The target was an XRE family transcriptional regulator from Pseudomonas, possibly a single domain of it: MRHLVITGFYPDEKQDDSLQFELAVKDYELNQALAQLTESKTLEELEPGELELTEHQVRQVADLLKIDFPDGLEYFIGARAGA

The starting design was a minibinder of 73 residues: MSEEKLEALFKRIKRQLKVIKQRPREEITDEEIEAYVRAAMRQGGVDVNNREVFTLLYDYLKDEVEEYYKLVN

The predicted pose of the binder on its target:
């Protein structure tokens, strides 16, 4: 089953490419809400790949998931599906 | 298209490459590479149907992915 994963990385200026934040969203209804919020699509309509989240979207996602995203990171969201 | 805009697109691709490197090679299909490129173009304000820009970014990203996974596989 497809699900969305949010990843966070330092900006390029830090010269550190290691993964700083990772959250896999397992709940189906939350995944549908995330797909709608970020791309105005259903989870099933999402293309493969990663979308870089805007600052506004990060706040919206934080409110939806009821979590805090660490400051100073750049965030991506993407679907994980088997090959 | 300006050089500044093109440079920004390559920066977006480099950031996406960080995410790609976290995934197993088997999950990174040519179709998915295309999707990464389209996402970068959309976020950079470039028409995803611009064949010249798409091909340039796709060739770059595909080469980087293949080089990386040759070293780790």
């Amino acid at each position: 089953m497809r699900h969305l994963v949010i990843t966070g990385f330092y900006p390029d200026e830090k010269q550190d490419d290691s993964l700083q934040f990772e959250l896999a969203v397992k709940d189906y209804e939350l995944n549908q809400a995330l797909a709608q919020l970020t791309e105005s699509k259903t989870l099933e309509e999402l293309e493969p790949g990663e979308l870089e989240l805007t600052e506004h979207q990060v706040r919206q996602v934080a409110d939806l998931l009821k979590i805090d995203f660490p400051d100073g990171l750049e965030y991506f969201i993407g679907a994980r599906a088997g090959a | 298209m300006s050089e500044e805009k093109l440079e920004a697109l390559f920066k977006r691709i480099k950031r996406q490459l960080k995410v790609i490197k976290q995934r197993p090679r088997e999950e990174i299909t040519d179709e998915e590479i295309e999707a990464y490129v389209r996402a970068a173009m959309r976020q950079g304000g470039v028409d995803v149907n611009n064949r010249e820009v798409f091909t340039l970014l796709y060739d770059y990203l595909k080469d980087e992915v293949e080089e990386y996974y040759k070293l780790v596989n």

The site lay mostly across strands and loops of the target. It offered the aromatic rings of F9 and F76, the acidic side chains of D12, D17, E52 and E74, and a loop running from E47 to E50. All the structures and binding changes we will discuss came from computation, and none was checked by experiment.

On the binder's first helix, R12, R15 and K18 formed salt bridges with target acids, while V19 rested against both rings. On its second helix, Y36 lay over the target's G49 and E50, and R38 and R42 paired with the target's E47.

The first design, K5E/T29S, appeared to have little effect on predicted binding. Binder position 5 sat in the first helix and position 29 in the loop after it, and neither kept up any contact with the target before or after. That probably explained why even a charge reversal was tolerated. The starting design stayed in place.

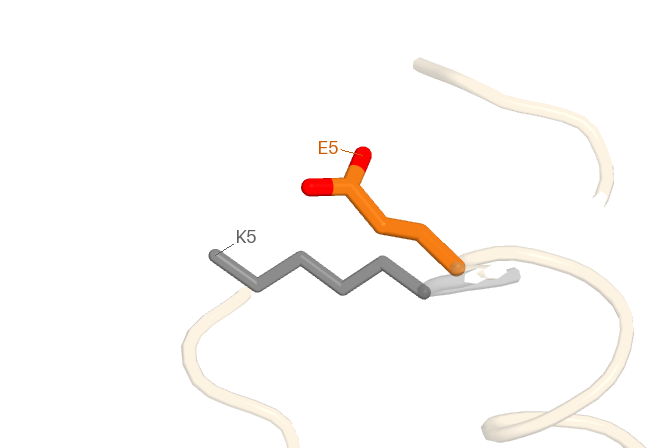
The K5E swap, with the old side chain in gray and the new one in orange; target residues, blue in close-ups, were too distant to draw here. Only one of the repeated predictions is pictured each time, with dashes for its possible hydrogen bonds; the text counts only contacts that most of the models share.

Next came Q22H/E27D, and the binder's predicted hold was tighter. In the first helix, Q22 had touched only the target's F9. Histidine kept that contact, extended to the target's S18 and L19, and hydrogen-bonded to the backbone of its D17. A flat ring with polar nitrogens suits a spot where an aromatic side chain lies beside exposed backbone. Binder loop position 27 stayed out of contact, so histidine was the likelier cause, although this design could not separate them. Both swaps were carried forward.

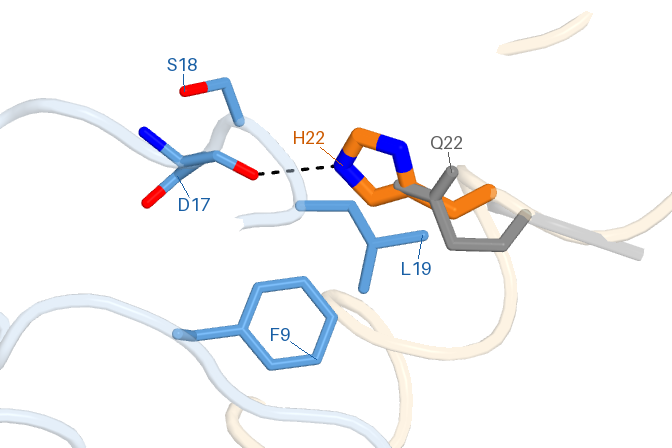
Q22H beside the target's F9, D17, S18 and L19.

K18N, placed in the best design so far, seemed unfavorable to modelled binding. The lysine had stretched from the first helix along the target's F9 and D17 to form a salt bridge with D12. The shorter, neutral asparagine kept only F9, and binder H22 lost its backbone hydrogen bond. New salt bridges from binder R12 and K21 to target E52 and D17, respectively, evidently did not compensate, and the swap was dropped.

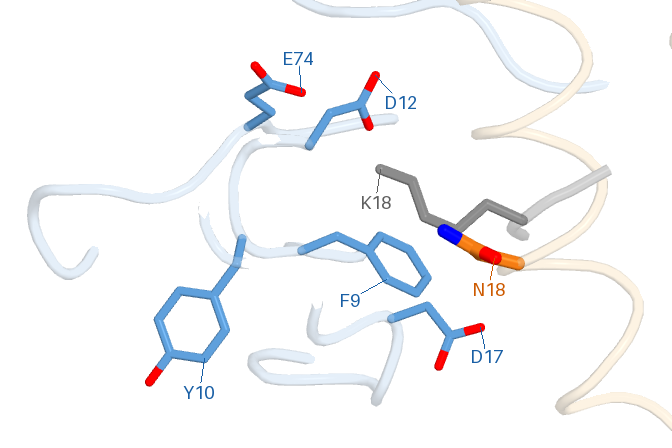
K18N among the target's F9, Y10, D12, D17 and E74.

V19Q/R23W appeared to impair predicted binding. Binder V19 had nestled against the target's F9, E50 and F76, while R23, in the following loop, lay against the target's R80. The new complex could not be modelled reliably, leaving its contacts unknown. A polar amide may have suited the aromatic patch poorly, or tryptophan may have been too bulky. Neither swap was kept.

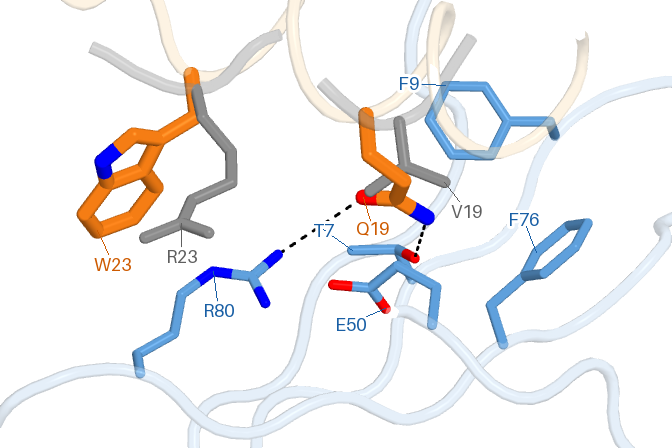
V19Q/R23W with the target's T7, F9, E50, F76 and R80.

With H22A/Q43F, the expected hold on the target was looser. Alanine removed the ring that had lain against the target's F9, S18 and L19. In the second helix, phenylalanine replaced a glutamine that had touched the target's L51 and hydrogen-bonded to its E50 backbone. Either loss could have mattered, but the binder's placement was too uncertain to tell, and the design was set aside.

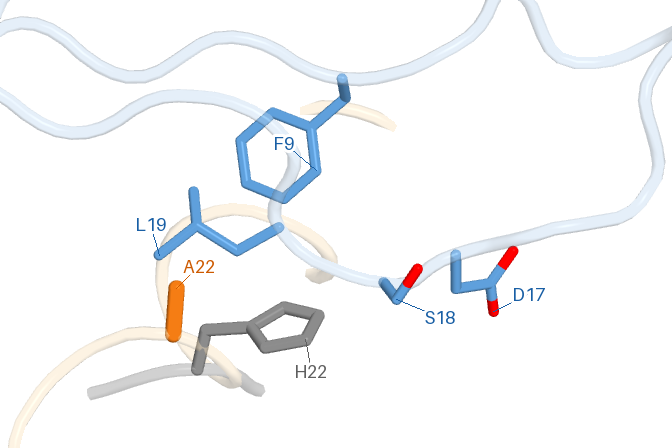
H22A with the target's F9, D17, S18 and L19.

In the best design so far, K18L/R38Q seemed inconsequential for predicted binding. Leucine gave up the salt bridge to the target's D12 but, unlike asparagine, still lay along both F9 and D17. This suggested that lysine's hydrocarbon stem supplied much of its value. On the second helix, Q38 only grazed the target's E47, where arginine had formed a salt bridge. Elsewhere, binder R12 took over from R15 in pairing with the target's E52. With no net gain, the swaps were left behind.

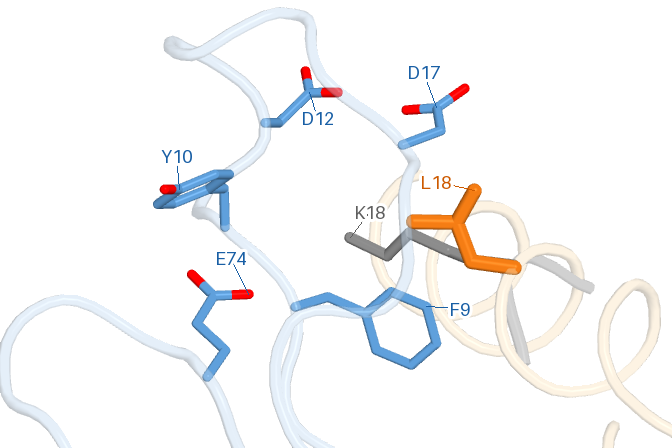
K18L among the target's F9, Y10, D12, D17 and E74.

A35G/A39S appeared to improve computed binding. Both positions were on the second helix, facing the target's loop. A35 had rested on the target's P48, whereas glycine merely brushed E47 and P48. Serine, like the alanine before it, made only glancing contact with P48, G49 and E50. These contacts did not explain the gain, but the pair became part of the best design so far.

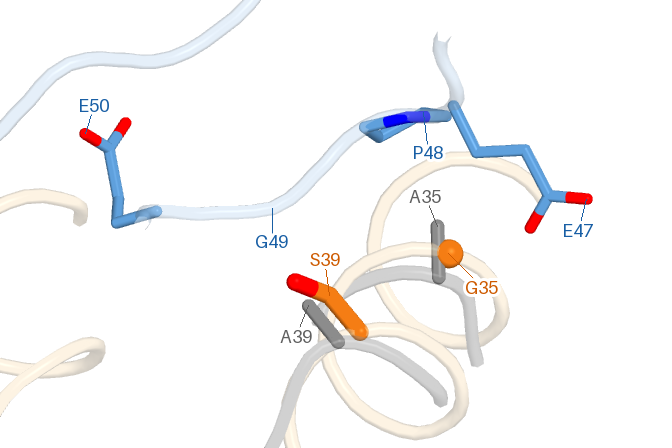
A35G/A39S facing the target's E47, P48, G49 and E50.

The next swap was R23F, and the predicted hold loosened. The binder's loop arginine had lain against the target's R80 despite their shared positive charge. Phenylalanine instead touched the target's T7 and E22, and the backbone hydrogen bonds made by binder S39 and Q43 rearranged. Arginines can stack face to face, and perhaps that suited this polar spot better than a hydrophobic ring did. R23 was retained.

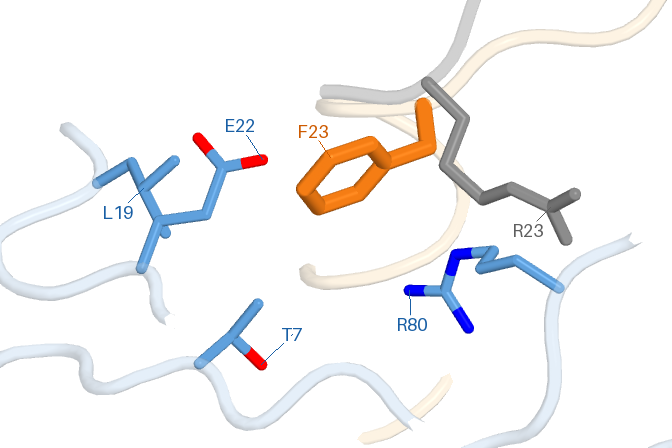
R23F near the target's T7, L19, E22 and R80.

R15Y/Q43L seemed strongly unfavorable to modelled binding. From the first helix, R15 had formed salt bridges with the target's D12, E52 and E74 while leaning on F76. Tyrosine still touched E52 and F76 but offered the acids no positive charge. Leucine at 43 kept contact with the target's L51 and lost the hydrogen bond to its E50 backbone. Both swaps thus preserved some packing at the expense of polar interactions, a plausible reason for the drop, and both were discarded.

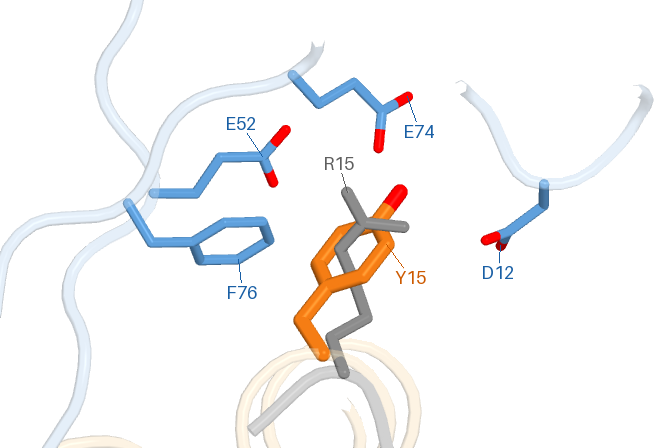
R15Y among the target's D12, E52, E74 and F76.

K11Y/I28M appeared to strengthen predicted binding. K11, in the first helix, had made no lasting contact, and tyrosine just reached the target's D12. Binder loop position 28 stayed clear of the target with either side chain, while binder Q16 gained packing against the target's E50. These modest changes did not reveal which swap helped. Both were carried forward.

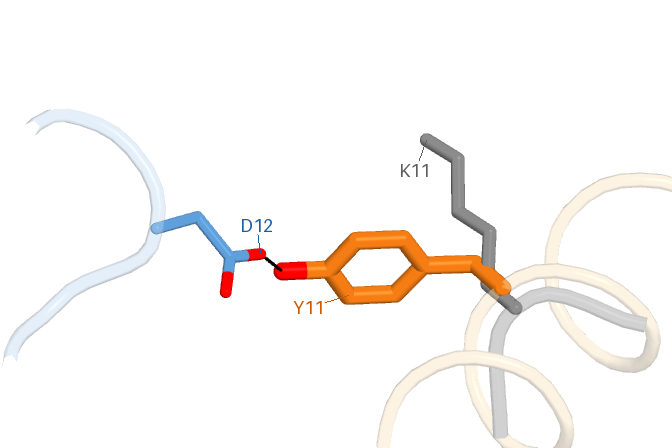
K11Y beside the target's D12.

Then came Q16L/Q43N, and the computed hold was far looser. These glutamines, on the first and second helices, had each hydrogen-bonded to the backbone of the target's E50. Leucine lay against E50 and F76 but had no amide to offer. Asparagine had the amide but, being one carbon shorter, only skimmed the target's E50, L51 and E52. Binder Y36 also lost its hydrogen bond to E50. This stretch apparently called for both polarity and reach, and the glutamines stayed.

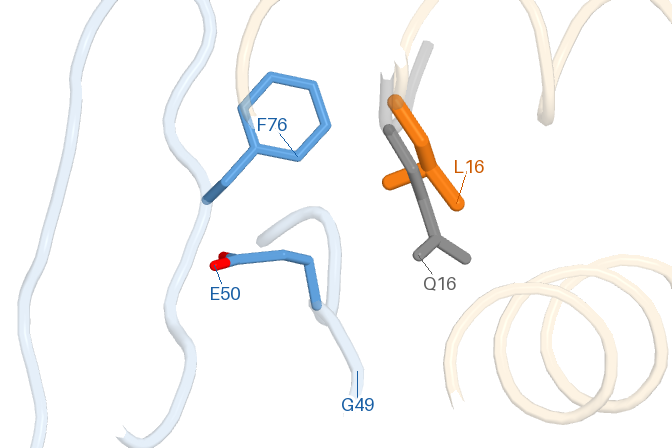
Q16L with the target's G49, E50 and F76.

Added to the best design so far, R15Y/R23D seemed very unfavorable to predicted binding. Aspartate formed a salt bridge with the target's R80, as you might expect. Tyrosine, however, replaced the salt bridges of R15 with hydrogen bonds to the target's D12 and E74. Binder V19 also slipped off the target's F76, and binder H22 and Y36 lost hydrogen bonds. Any benefit from the new charge pair was apparently outweighed, and the design was dropped.

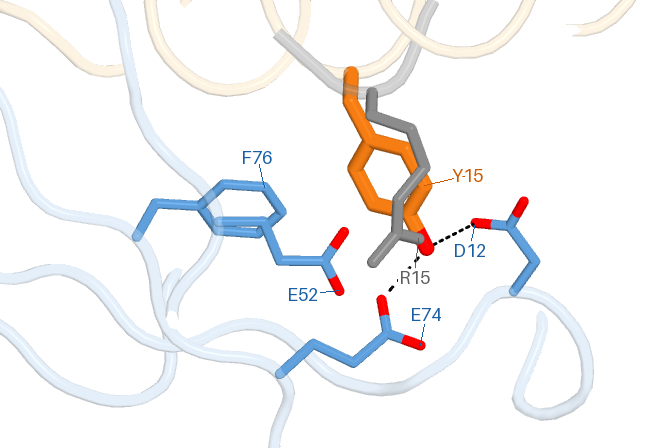
R15Y facing the target's D12, E52, E74 and F76.

K18H/G35A appeared to impair modelled binding severely. Histidine, shorter than lysine and mostly uncharged, may have been unable to span the target's F9, D17 and D12. The other swap restored alanine where glycine had lightly touched the target's P48 and G49. No dependable binding arrangement emerged, so the explanation remained tentative, and neither swap survived.

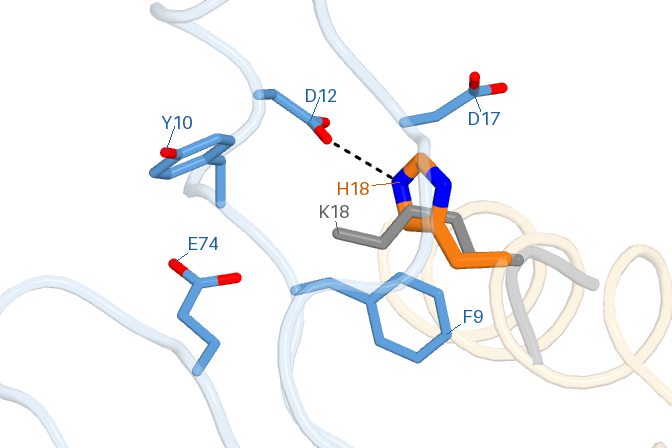
K18H among the target's F9, Y10, D12, D17 and E74.

For V19A/E31D, the predicted grip was much looser. Alanine still touched the target's F9 and E50 but fell short of F76, and binder K18 lost its packing against the target's D17. Position 31, on the binder's second helix, only brushed the target's P48 either way. An underfilled aromatic patch was therefore the likelier cause, though V19A was not tested alone. The pair was rejected.

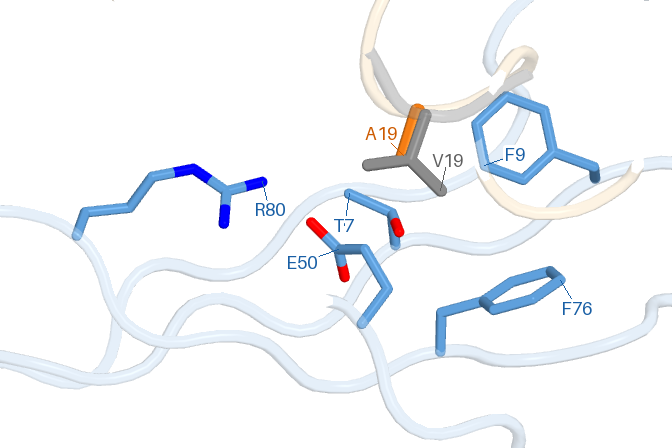
V19A with the target's T7, F9, E50, F76 and R80.

Y11D/R15Y seemed highly unfavorable to computed binding. Aspartate lost the light contact that Y11 had made with the target's D12 and added negative charge near an acidic surface. Y15 hydrogen-bonded to D12 and touched F76, but the arginine's salt bridges were gone. Beside each of three different partner swaps, R15Y had now accompanied a large loss, which pointed to a need for arginine there. The best design so far was unchanged.

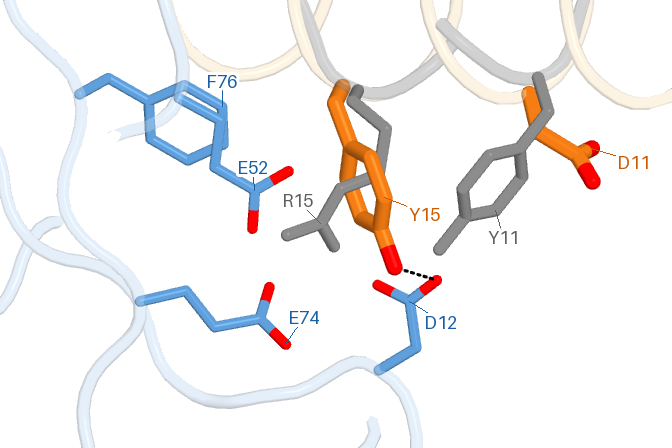
Y11D/R15Y with the target's D12, E52, E74 and F76.

H22Q/E64L appeared to weaken predicted binding. Glutamine touched the target's F9 and L19 but lost S18 and the hydrogen bond to the D17 backbone. Position 64, on the binder's third helix, was away from the interface throughout. Together with the earlier gain in the opposite direction, this supported histidine at 22, and the swaps were not adopted.

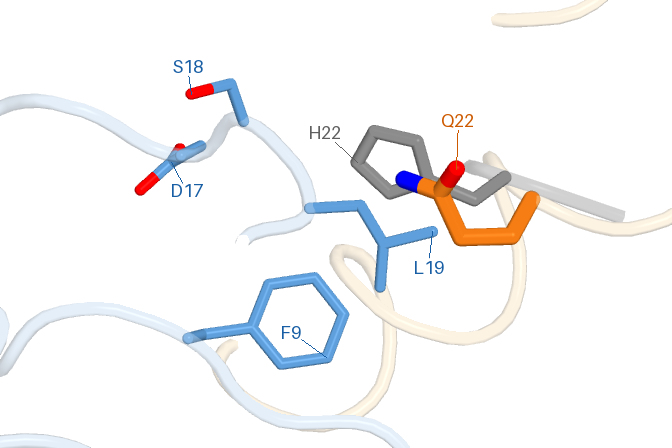
H22Q beside the target's F9, D17, S18 and L19.

With L57A, the modelled hold became far tighter. Neither leucine nor alanine at this third-helix position had a lasting contact with the target. The gains appeared on the first helix, where Y11 settled against the target's D12, R12 formed a salt bridge with its E52, and R15 added packing against that same glutamate. The smaller side chain may have let the helices seat differently, though the contacts did not establish how. The swap was kept.

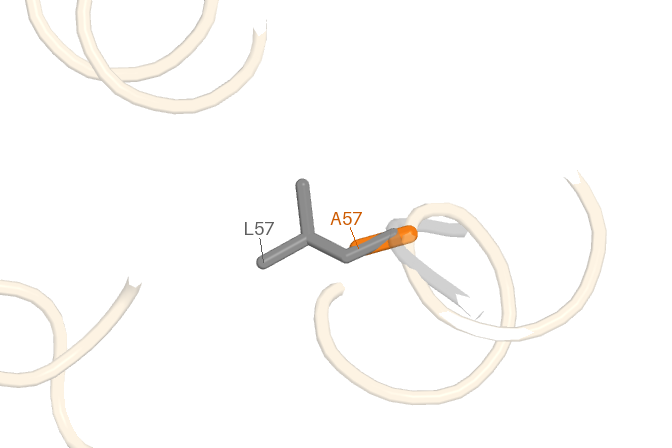
L57A, with no target residue near enough to draw.

V19I/R23Y, introduced into the best design so far, seemed sharply unfavorable to predicted binding. Isoleucine touched the target's F9, E50 and F76, just as valine had. Tyrosine removed the like-charge pairing with the target's R80, lay against its T7, E22 and R80, and hydrogen-bonded to E22. Yet binder R15 lost its packing against target E52, as did binder S39 against target G49. Added bulk at either position may have nudged the binder out of place, and both swaps were dropped.

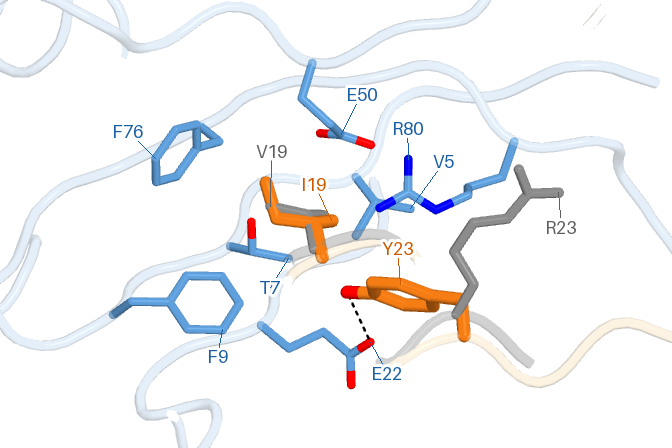
V19I/R23Y with the target's V5, T7, F9, E22, E50, F76 and R80.

The best design overall carried K11Y/Q22H/E27D/I28M/A35G/A39S/L57A. Its interface was modelled with confidence, and it was predicted to bind far better than the start.

Its sequence was: MSEEKLEALFYRIKRQLKVIKHRPREDMTDEEIEGYVRSAMRQGGVDVNNREVFTLAYDYLKDEVEEYYKLVN

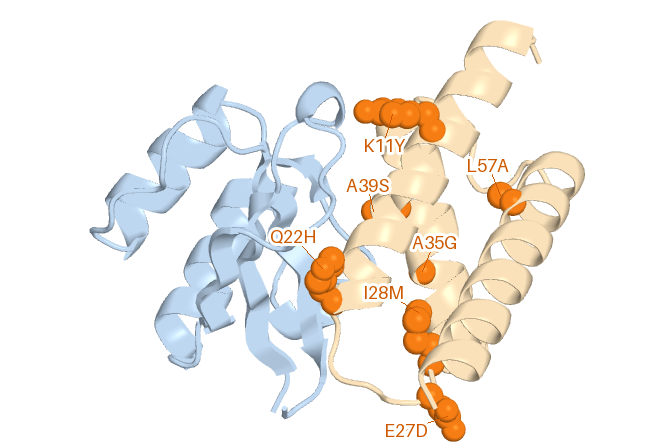
The whole final complex, with the target in pale blue, the binder in pale orange and the side chains that differed from the start as orange spheres.

So what did this target want from a binder? On the first helix, the predictions favored arginine at 15 to meet the target's D12, E52 and E74, supported by Y11 and R12. They favored valine at 19 against the target's F9 and F76, histidine at 22 beside F9, and a side chain at 18 able to lie along F9 and D17, as lysine and leucine did. Along the target's stretch from E47 to E52, they favored hydrogen bonds to the backbone from binder Q16 and Q43, joined in the final model by S39. Binder Y36 covered that loop, while R38 and R42 paired with its E47, although R38 seemed replaceable. Away from the interface, alanine was strongly preferred to leucine at binder position 57.

The predictions went against designs with tyrosine at binder position 15, asparagine or histidine at 18, a smaller, larger or polar residue at 19, an aromatic ring at 23, or replacements for the glutamines at 16 and 43. Most of those swaps came in pairs, so the individual evidence was cleanest against K18N and R23F.